Biochemist: The target is a RidA family protein from an unclassified Pseudomonas, possibly one domain of it, and the binder is a nanobody of 126 residues. Its residues are numbered straight along the chain, not in an antibody scheme.
Target sequence: MILPAGSTRARANDLEGDTASQTRETLRNIESLLAQAGTDKARILSATIYLRDIATDFAAMNGVCDEWLPLGSAPARATVQATLCDPRMRVEISVIAAANA
Starting nanobody: QVQLVESGGGLVQAGGSLRLSCAVSGRNLIINSAGWFRQAPGKEREFVATIRWSSGKTLYADSVKGRFTISRDTAKNMVFLQMNSLKIEDTALYYCAVQGAVYDPEALRYDHIFYWGQGTQVTVSS

Predicted complex (target, then binder):
């Protein structure tokens, strides 16, 4: 049986930080949104990561995400370059997560 | 395209040792983690060990802790499994697996997916 899933999307509030700093804040905001929805990061099914400059920022973003995701259960994800709404914004993340049983 | 080629399997007596190797190749591949899984006949595929590529942090199944050691060579894109004190119940087809990102420069996109090898057989005899 497939459990219900929902999506959530977040970005950093502090846009003066580098890509790693913005990624950490984005992931903290995702954790908060998942908790409000009654789920958690171990239940993430997929993620889409948007980078302003994928060539420059992928490694920093990926390193932060890799440490944040549970070892052995990290979800499939895609990272794409996108024009974000503020030139200082380096990263935005959308996840789909399963509800807790 | 990404390829994982396992080697080092074979027949070994109980109590013995084997070292499995996995060569990982792929254009524009960035590895996040690598691991080993195994499947014995009539049983579900089970997790054995994984290693975070950047830090070297490891995680092991309880059934192999203290006997098996996963390692990697980041310069050669290789993953290893040192298997000591082998038991008959360790008999299985052992699969190398990698979670990694492949860059598509035309689409300006990375896709993180799991890649699997075809497996190498380990048989432990009494």
């Amino acid at each position: 049986m497939i459990l219900p899933a929902g999506s959530t999307r977040a970005r950093a509030n502090d846009l003066e930080g580098d890509t790693a700093s913005q990624t950490r804040e984005t992931l903290r905001n995702i954790e908060s949104l998942l908790a409000q929805a009654g789920t958690d990061k171990a239940r993430i099914l997929s993620a889409t990561i948007y980078l302003r400059d994928i060539a420059t920022d992928f490694a920093a973003m990926n390193g932060v995400c890799d440490e944040w995701l549970p070892l052995g259960s990290a979800p499939a994800r895609a990272t794409v370059q996108a024009t974000l709404c503020d030139p200082r914004m380096r990263v935005e993340i959308s996840v789909i997560a399963a509800a807790n049983a | 395209q990404v390829q994982l080629v396992e080697s080092g399997g074979g027949l070994v007596q109980a109590g013995g040792s084997l070292r499995l190797s996995c060569a990982v190749s792929g254009r524009n591949l960035i590895i996040n983690s690598a691991g080993w899984f195994r499947q014995a006949p009539g049983k579900e595929r089970e997790f054995v060990a994984t290693i975070r590529w950047s830090s070297g942090k490891t995680l092991y199944a309880d059934s192999v802790k203290g006997r098996f050691t996963i390692s990697r060579d980041t310069a050669k894109n290789m993953v290893f499994l040192q298997m000591n004190s082998l038991k008959i119940e360790d008999t299985a087809l052992y699969y190398c697996a990698v979670q990694g990102a492949v860059y598509d420069p035309e689409a300006l996109r990375y896709d993180h997916i799991f890649y699997w090898g075809q497996g190498t057989q380990v048989t432990v005899s009494s």
Where does the nanobody sit?

Structural biologist: On a surface with three parts. One is a helix carrying the target's Ile54, Phe58, Asn62, Asp66 and Glu67. Next comes a loop from Leu69 to Pro75, and then a strand from Ala76 to Gln81. The nanobody's CDR1 lies over the helix, CDR2 reaches the acidic end of the helix and Leu71, and CDR3 runs along the strand. The structures and the binding effects are both computed, not measured, and could be wrong.

Biochemist: The starting design is the first parent. What about R52F, in CDR2?

Structural biologist: In the parent, Arg52 forms salt bridges with the target's Asp66 and Glu67, and its side chain hydrogen-bonds to the backbone of Asp66 and Leu69. It also packs against Leu71. With Phe52, the modelled interaction gets weaker, so the starting design stays the parent. Phe52 still lies against Asp66 and Glu67, but the salt bridges and hydrogen bonds are gone. Probably an uncharged ring is a poor substitute for a positive charge beside two acids.

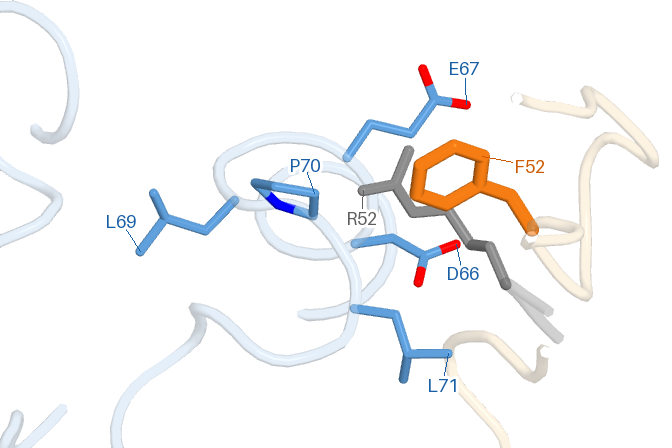
Close-up of R52F, with the old side chain in gray, the new one in orange and the target's Asp66, Glu67, Leu69, Pro70 and Leu71 in blue. In every panel, a dashed line is a polar contact in that particular model; only those that persist from model to model count as bonds in the text.

Biochemist: Next is H112L, in CDR3.

Structural biologist: His112 packs on the target's Phe58 and Arg77, hydrogen-bonds to Asn62 and Arg77, and pairs backbone to backbone with Arg77. The mutant's modelled interaction gets stronger, and H112L is carried into the new parent. Leu112 keeps the backbone pairing and the packing on Arg77, but loses the rest. Fewer contacts with a better prediction is a surprise; one possible reason is that Leu has no polar side-chain group to bury.

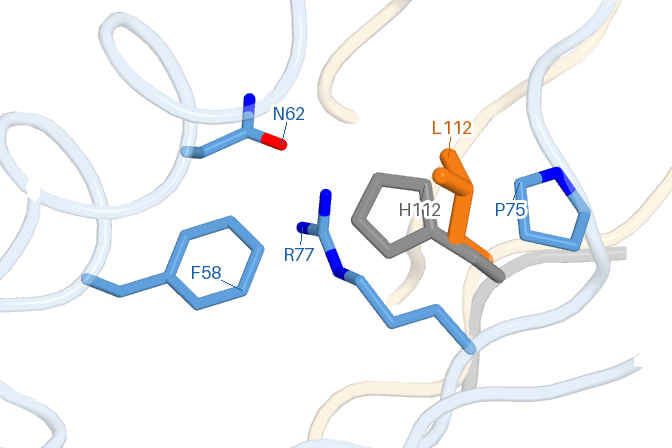
Close-up of H112L with the target's Phe58, Asn62, Pro75 and Arg77.

Biochemist: In CDR1, N32D alters very little in size. What does Asn32 do?

Structural biologist: It hydrogen-bonds to the target's Asn62 and packs against Asp66. With Asp32, the modelled interaction gets much weaker, and the parent is unchanged. The model no longer settles on a placement it can trust, so there are no new contacts to read. Like charges are the likely problem: the change puts a second acid next to Asp66.

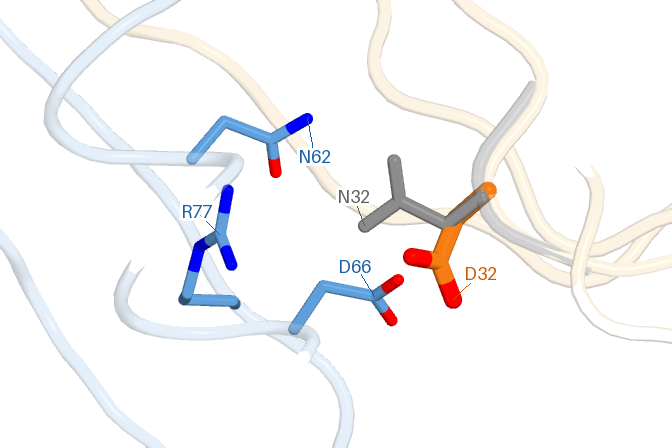
Close-up of N32D, laid onto the parent's pose, with the target's Asn62, Asp66 and Arg77.

Biochemist: And A101V, in CDR3?

Structural biologist: Ala101 packs on the target's Phe58. In the mutant, the modelled interaction becomes much weaker, so Ala101 stays. Val101 still packs on Phe58, yet the neighboring Leu108 loses both its backbone pairing and its packing with Gln81. The extra bulk may be hard to fit here, though that is a guess from size alone.

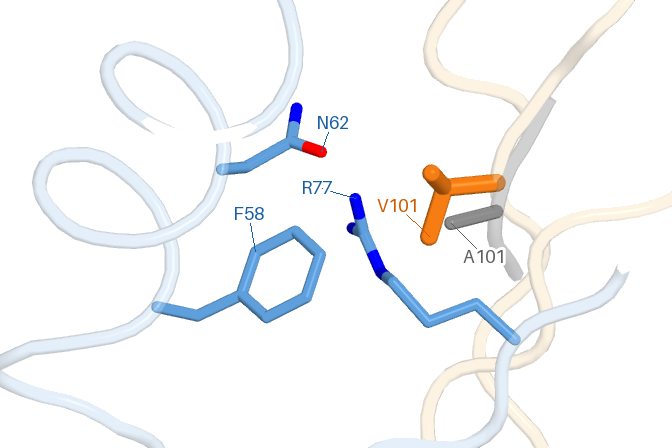
Close-up of A101V with the target's Phe58, Asn62 and Arg77.

Biochemist: D111L swaps a charge for a greasy side chain, also in CDR3. What was Asp111 touching?

Structural biologist: Very little: it only grazes the target's Arg77 and Ala78. The modelled interaction stays about the same, and the parent is kept. Leu111 does pack on Ala78, but Leu108 lets go of Gln81 and Arg109 of Val80. The gain and the losses may roughly cancel.

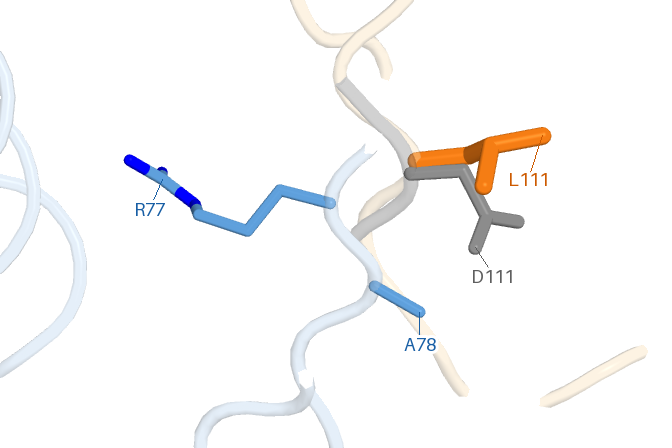
Close-up of D111L with the target's Arg77 and Ala78.

Biochemist: Back to CDR1 for I30F.

Structural biologist: Ile30 packs on the target's Phe58. Enlarging it to Phe leaves the modelled interaction essentially unchanged, so the parent stands. Phe30 covers Phe58 and adds Ala59. Both side chains are apolar, which probably makes them near equivalents on this patch.

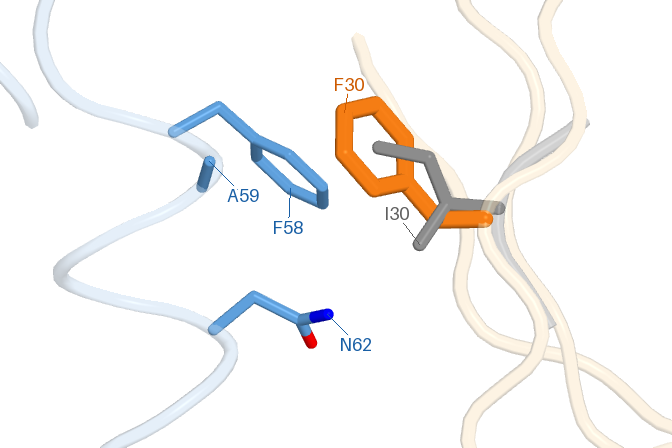
Close-up of I30F with the target's Phe58, Ala59 and Asn62.

Biochemist: What about S33Y, also in CDR1?

Structural biologist: Ser33 has no steady contact with the target. In the mutant, the modelled interaction gets weaker, and the change is dropped. Yet Tyr33 packs on the target's Leu71 and Gly72 and hydrogen-bonds to the backbone of Gly72. Those contacts don't explain the loss; crowding by a much larger side chain is possible, but not shown.

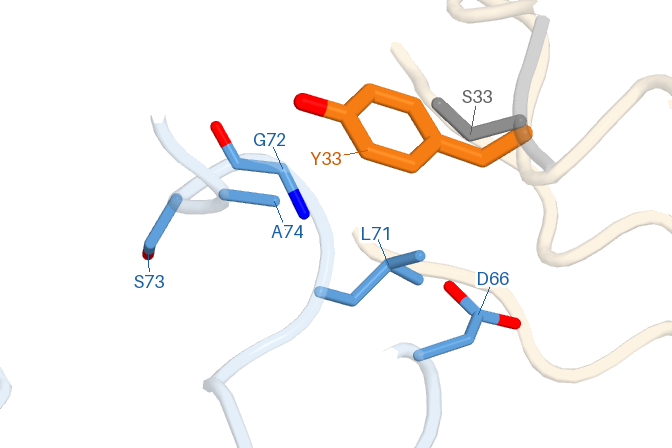
Close-up of S33Y with the target's Asp66, Leu71, Gly72, Ser73 and Ala74.

Biochemist: L112Y returns to a position that has already changed. What is the parent's Leu112 doing?

Structural biologist: It pairs with the target's Arg77 through the backbone and packs on that residue. Tyr112 makes the modelled interaction weaker, so Leu112 remains. The new side chain reaches Phe58, Arg77 and Ala78 and hydrogen-bonds to Thr79, but the backbone pairing with Arg77 is lost. Like the original His, Tyr brings a polar group that may be costly to bury, and both rank below Leu.

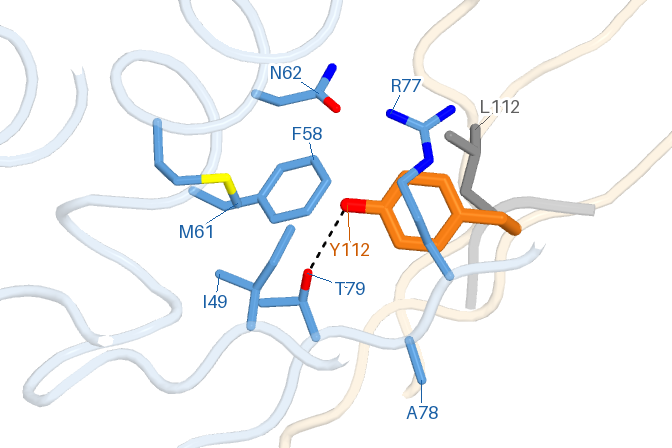
Close-up of L112Y with the target's Ile49, Phe58, Met61, Asn62, Arg77, Ala78 and Thr79.

Biochemist: D111W tries a larger side chain where Leu was tried.

Structural biologist: The parent still has Asp111, grazing the target's Arg77 and Ala78. With Trp111, the modelled interaction gets weaker, and the parent holds. Trp111 packs on Ala78, while Leu108 again loses Gln81. Leu111 cost the same Leu108 contacts without a net penalty, so they can't be the whole story; Trp's greater size may be what tips the balance.

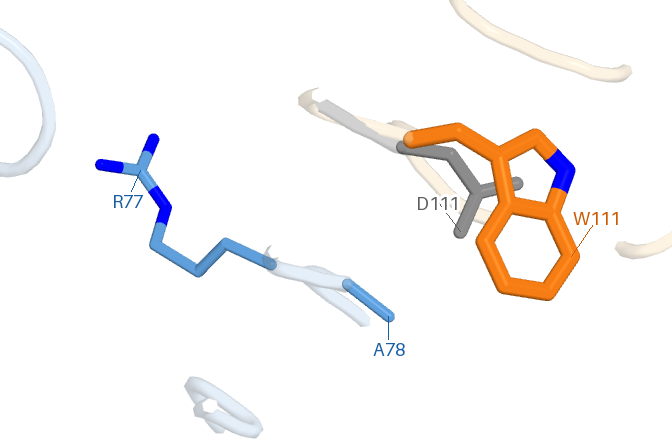
Close-up of D111W with the target's Arg77 and Ala78.

Biochemist: Then Y110R, in the middle of CDR3's contact with the strand.

Structural biologist: Tyr110 packs on the target's Ile54 and Phe58, and its backbone pairs with that of Thr79. In the mutant, the modelled interaction gets much weaker, and Tyr110 is retained. Arg110 keeps every one of those contacts, so the contact pattern alone doesn't account for the drop. The chemistry suggests a reason: a charge replaces an aromatic ring against two apolar residues.

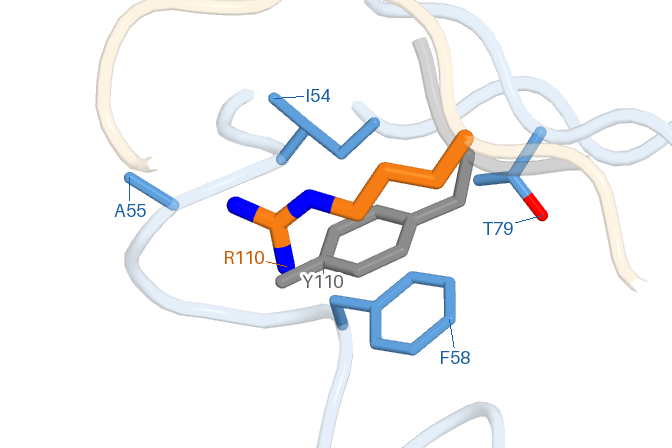
Close-up of Y110R with the target's Ile54, Ala55, Phe58 and Thr79.

Biochemist: R52Q is gentler than R52F, since Gln can still hydrogen-bond.

Structural biologist: In the current parent, Arg52 has a salt bridge with the target's Asp66, side-chain hydrogen bonds to the backbone of Asp66 and Leu69, and packing on Glu67 and Leu71. Even with Gln52, the modelled interaction gets weaker, so Arg52 stays. Gln52 keeps the hydrogen bond to the backbone of Asp66 and the contact with Leu71. What it lacks, as Phe did, is the positive charge, and that probably matters beside Asp66 and Glu67.

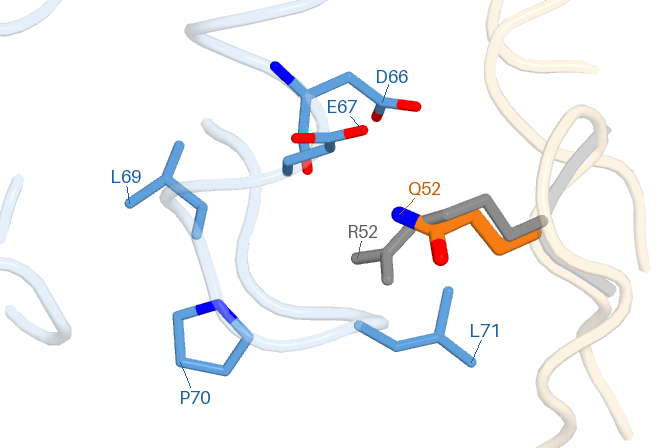
Close-up of R52Q with the target's Asp66, Glu67, Leu69, Pro70 and Leu71.

Biochemist: Now Q99Y, at the start of CDR3's contact region.

Structural biologist: In this parent, Gln99 merely brushes the target's Ala74 and Pro75. With Tyr99, the modelled interaction gets stronger, and the parent now carries H112L and Q99Y. Tyr99 packs on both residues and hydrogen-bonds to the backbone of Pro75, while Leu108 also picks up Ile54. An aromatic ring plausibly suits a proline and an alanine better than Gln does.

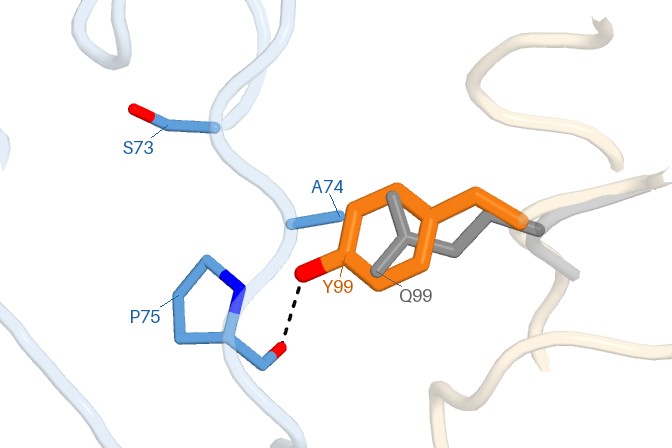
Close-up of Q99Y with the target's Ser73, Ala74 and Pro75.

Biochemist: L108I only moves a branch within the side chain. What does Leu108 hold?

Structural biologist: It packs on the target's Ile54 and Gln81, and its backbone pairs with that of Gln81. The modelled interaction is about the same in the mutant, and the parent stays put. Ile108 has only light contact with Ile54, Thr79, Val80 and Gln81, and Arg52 no longer packs on Glu67. Similar size and apolar character may explain why so little changes overall.

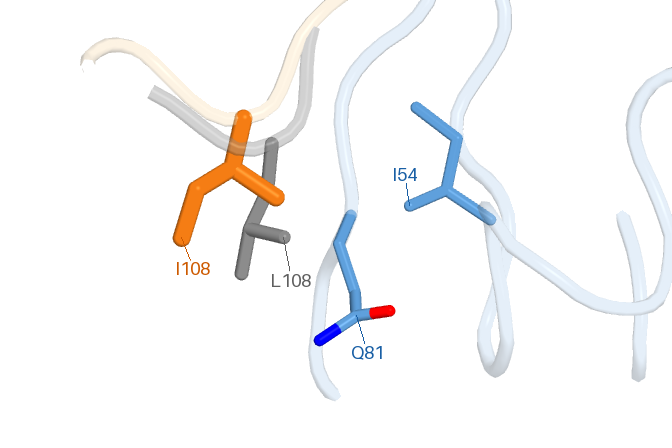
Close-up of L108I with the target's Ile54 and Gln81.

Biochemist: T58N is in CDR2. Does Thr58 matter?

Structural biologist: It has only a glancing contact with the target's Leu71. Asn58 leaves the modelled interaction much as it was, and the parent keeps Thr58. The contact is just as slight afterward, which fits a position at the margin of the interface.

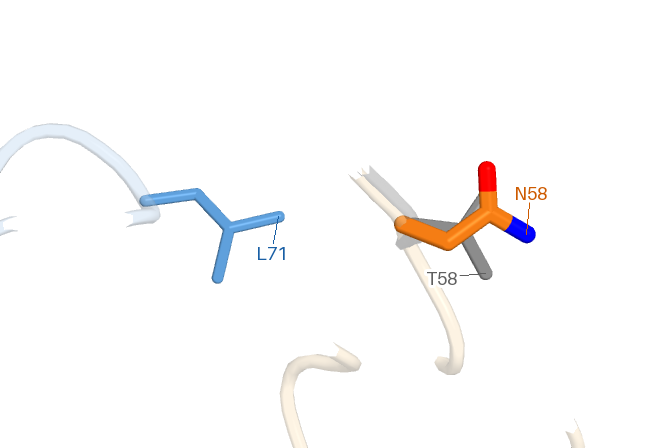
Close-up of T58N with the target's Leu71.

Biochemist: F114R puts a charge in place of a ring, toward the end of CDR3.

Structural biologist: Phe114 packs on the target's Ala74. In the mutant, the modelled interaction gets stronger, so F114R joins H112L and Q99Y in the parent. Arg114 gives up Ala74 and hydrogen-bonds to the backbone of Gly72 instead. A long polar side chain may simply get more from this loop than a ring resting on one small alanine.

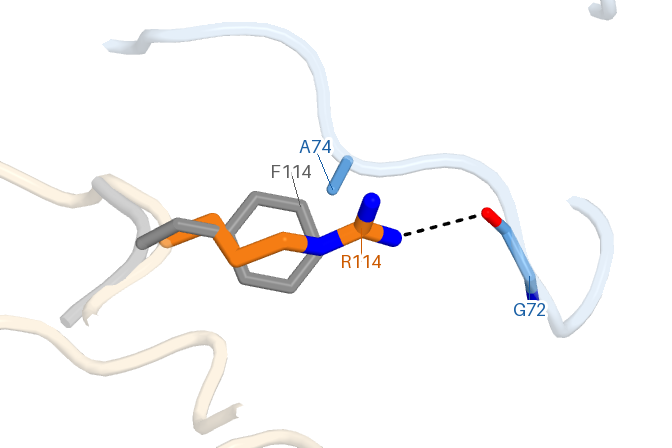
Close-up of F114R with the target's Gly72 and Ala74.

Biochemist: I30V trims the residue that was earlier enlarged to Phe.

Structural biologist: Ile30 packs on the target's Phe58. With Val30, the modelled interaction holds steady, and the parent keeps Ile30. Val30 gives up Phe58 and just grazes Asn62. Since neither a larger nor a smaller apolar residue shifts the prediction, this position seems tolerant.

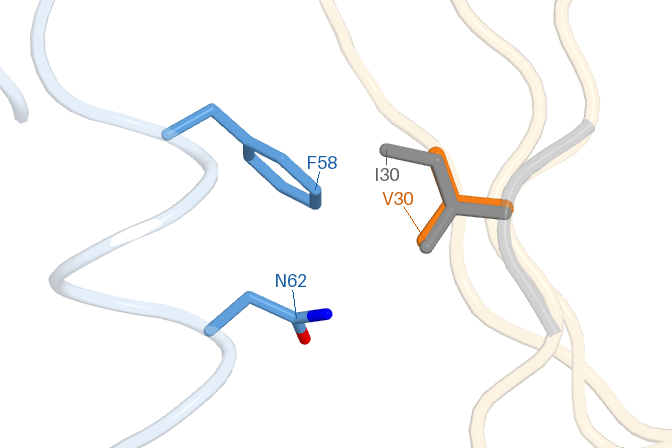
Close-up of I30V with the target's Phe58 and Asn62.

Biochemist: So which design stands as the best overall?

Structural biologist: The one with H112L + Q99Y + F114R. Its modelled interaction is much stronger than the starting design's, and the predicted interface is a confident one.
Best nanobody: QVQLVESGGGLVQAGGSLRLSCAVSGRNLIINSAGWFRQAPGKEREFVATIRWSSGKTLYADSVKGRFTISRDTAKNMVFLQMNSLKIEDTALYYCAVYGAVYDPEALRYDLIRYWGQGTQVTVSS

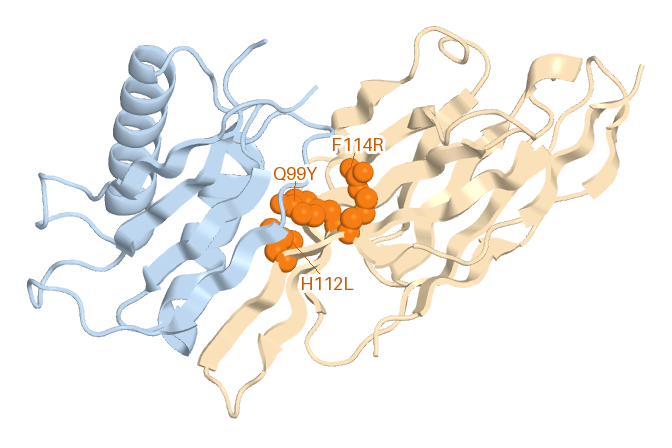
The whole final complex, with the target in pale blue, the binder in pale orange and the side chains that differ from the start as orange spheres.

Biochemist: What, then, does this target want from a binder?

Structural biologist: The predictions favor matching each part of the surface with its own chemistry. At the acidic end of the helix, by the target's Asp66 and Glu67, they favor Arg at binder position 52; neither Phe nor Gln replaces it. Nearby, position 32 should stay a neutral Asn, because an added negative charge is predicted to be very harmful.

Over the target's Ile54 and Phe58, they favor an aromatic Tyr at 110, not a charged Arg, and a small Ala at 101. Position 30 accepts Ile, Phe or Val.

Along the strand, Leu at 112 is preferred to His or Tyr, even though those two make more side-chain contacts. At 108, Leu and Ile do about equally well. Position 111 tolerates Leu but not Trp.

On the loop, Tyr at 99 suits Ala74 and Pro75, and Arg at 114 suits the backbone of Gly72. Position 58 hardly matters, at least between Thr and Asn.

The things to avoid are a lost positive charge at 52, a new negative one at 32, a charge at 110, and added bulk at 33 or 101. Counting contacts is a poor guide as well: S33Y and L112Y both gain some and are still predicted to bind less well.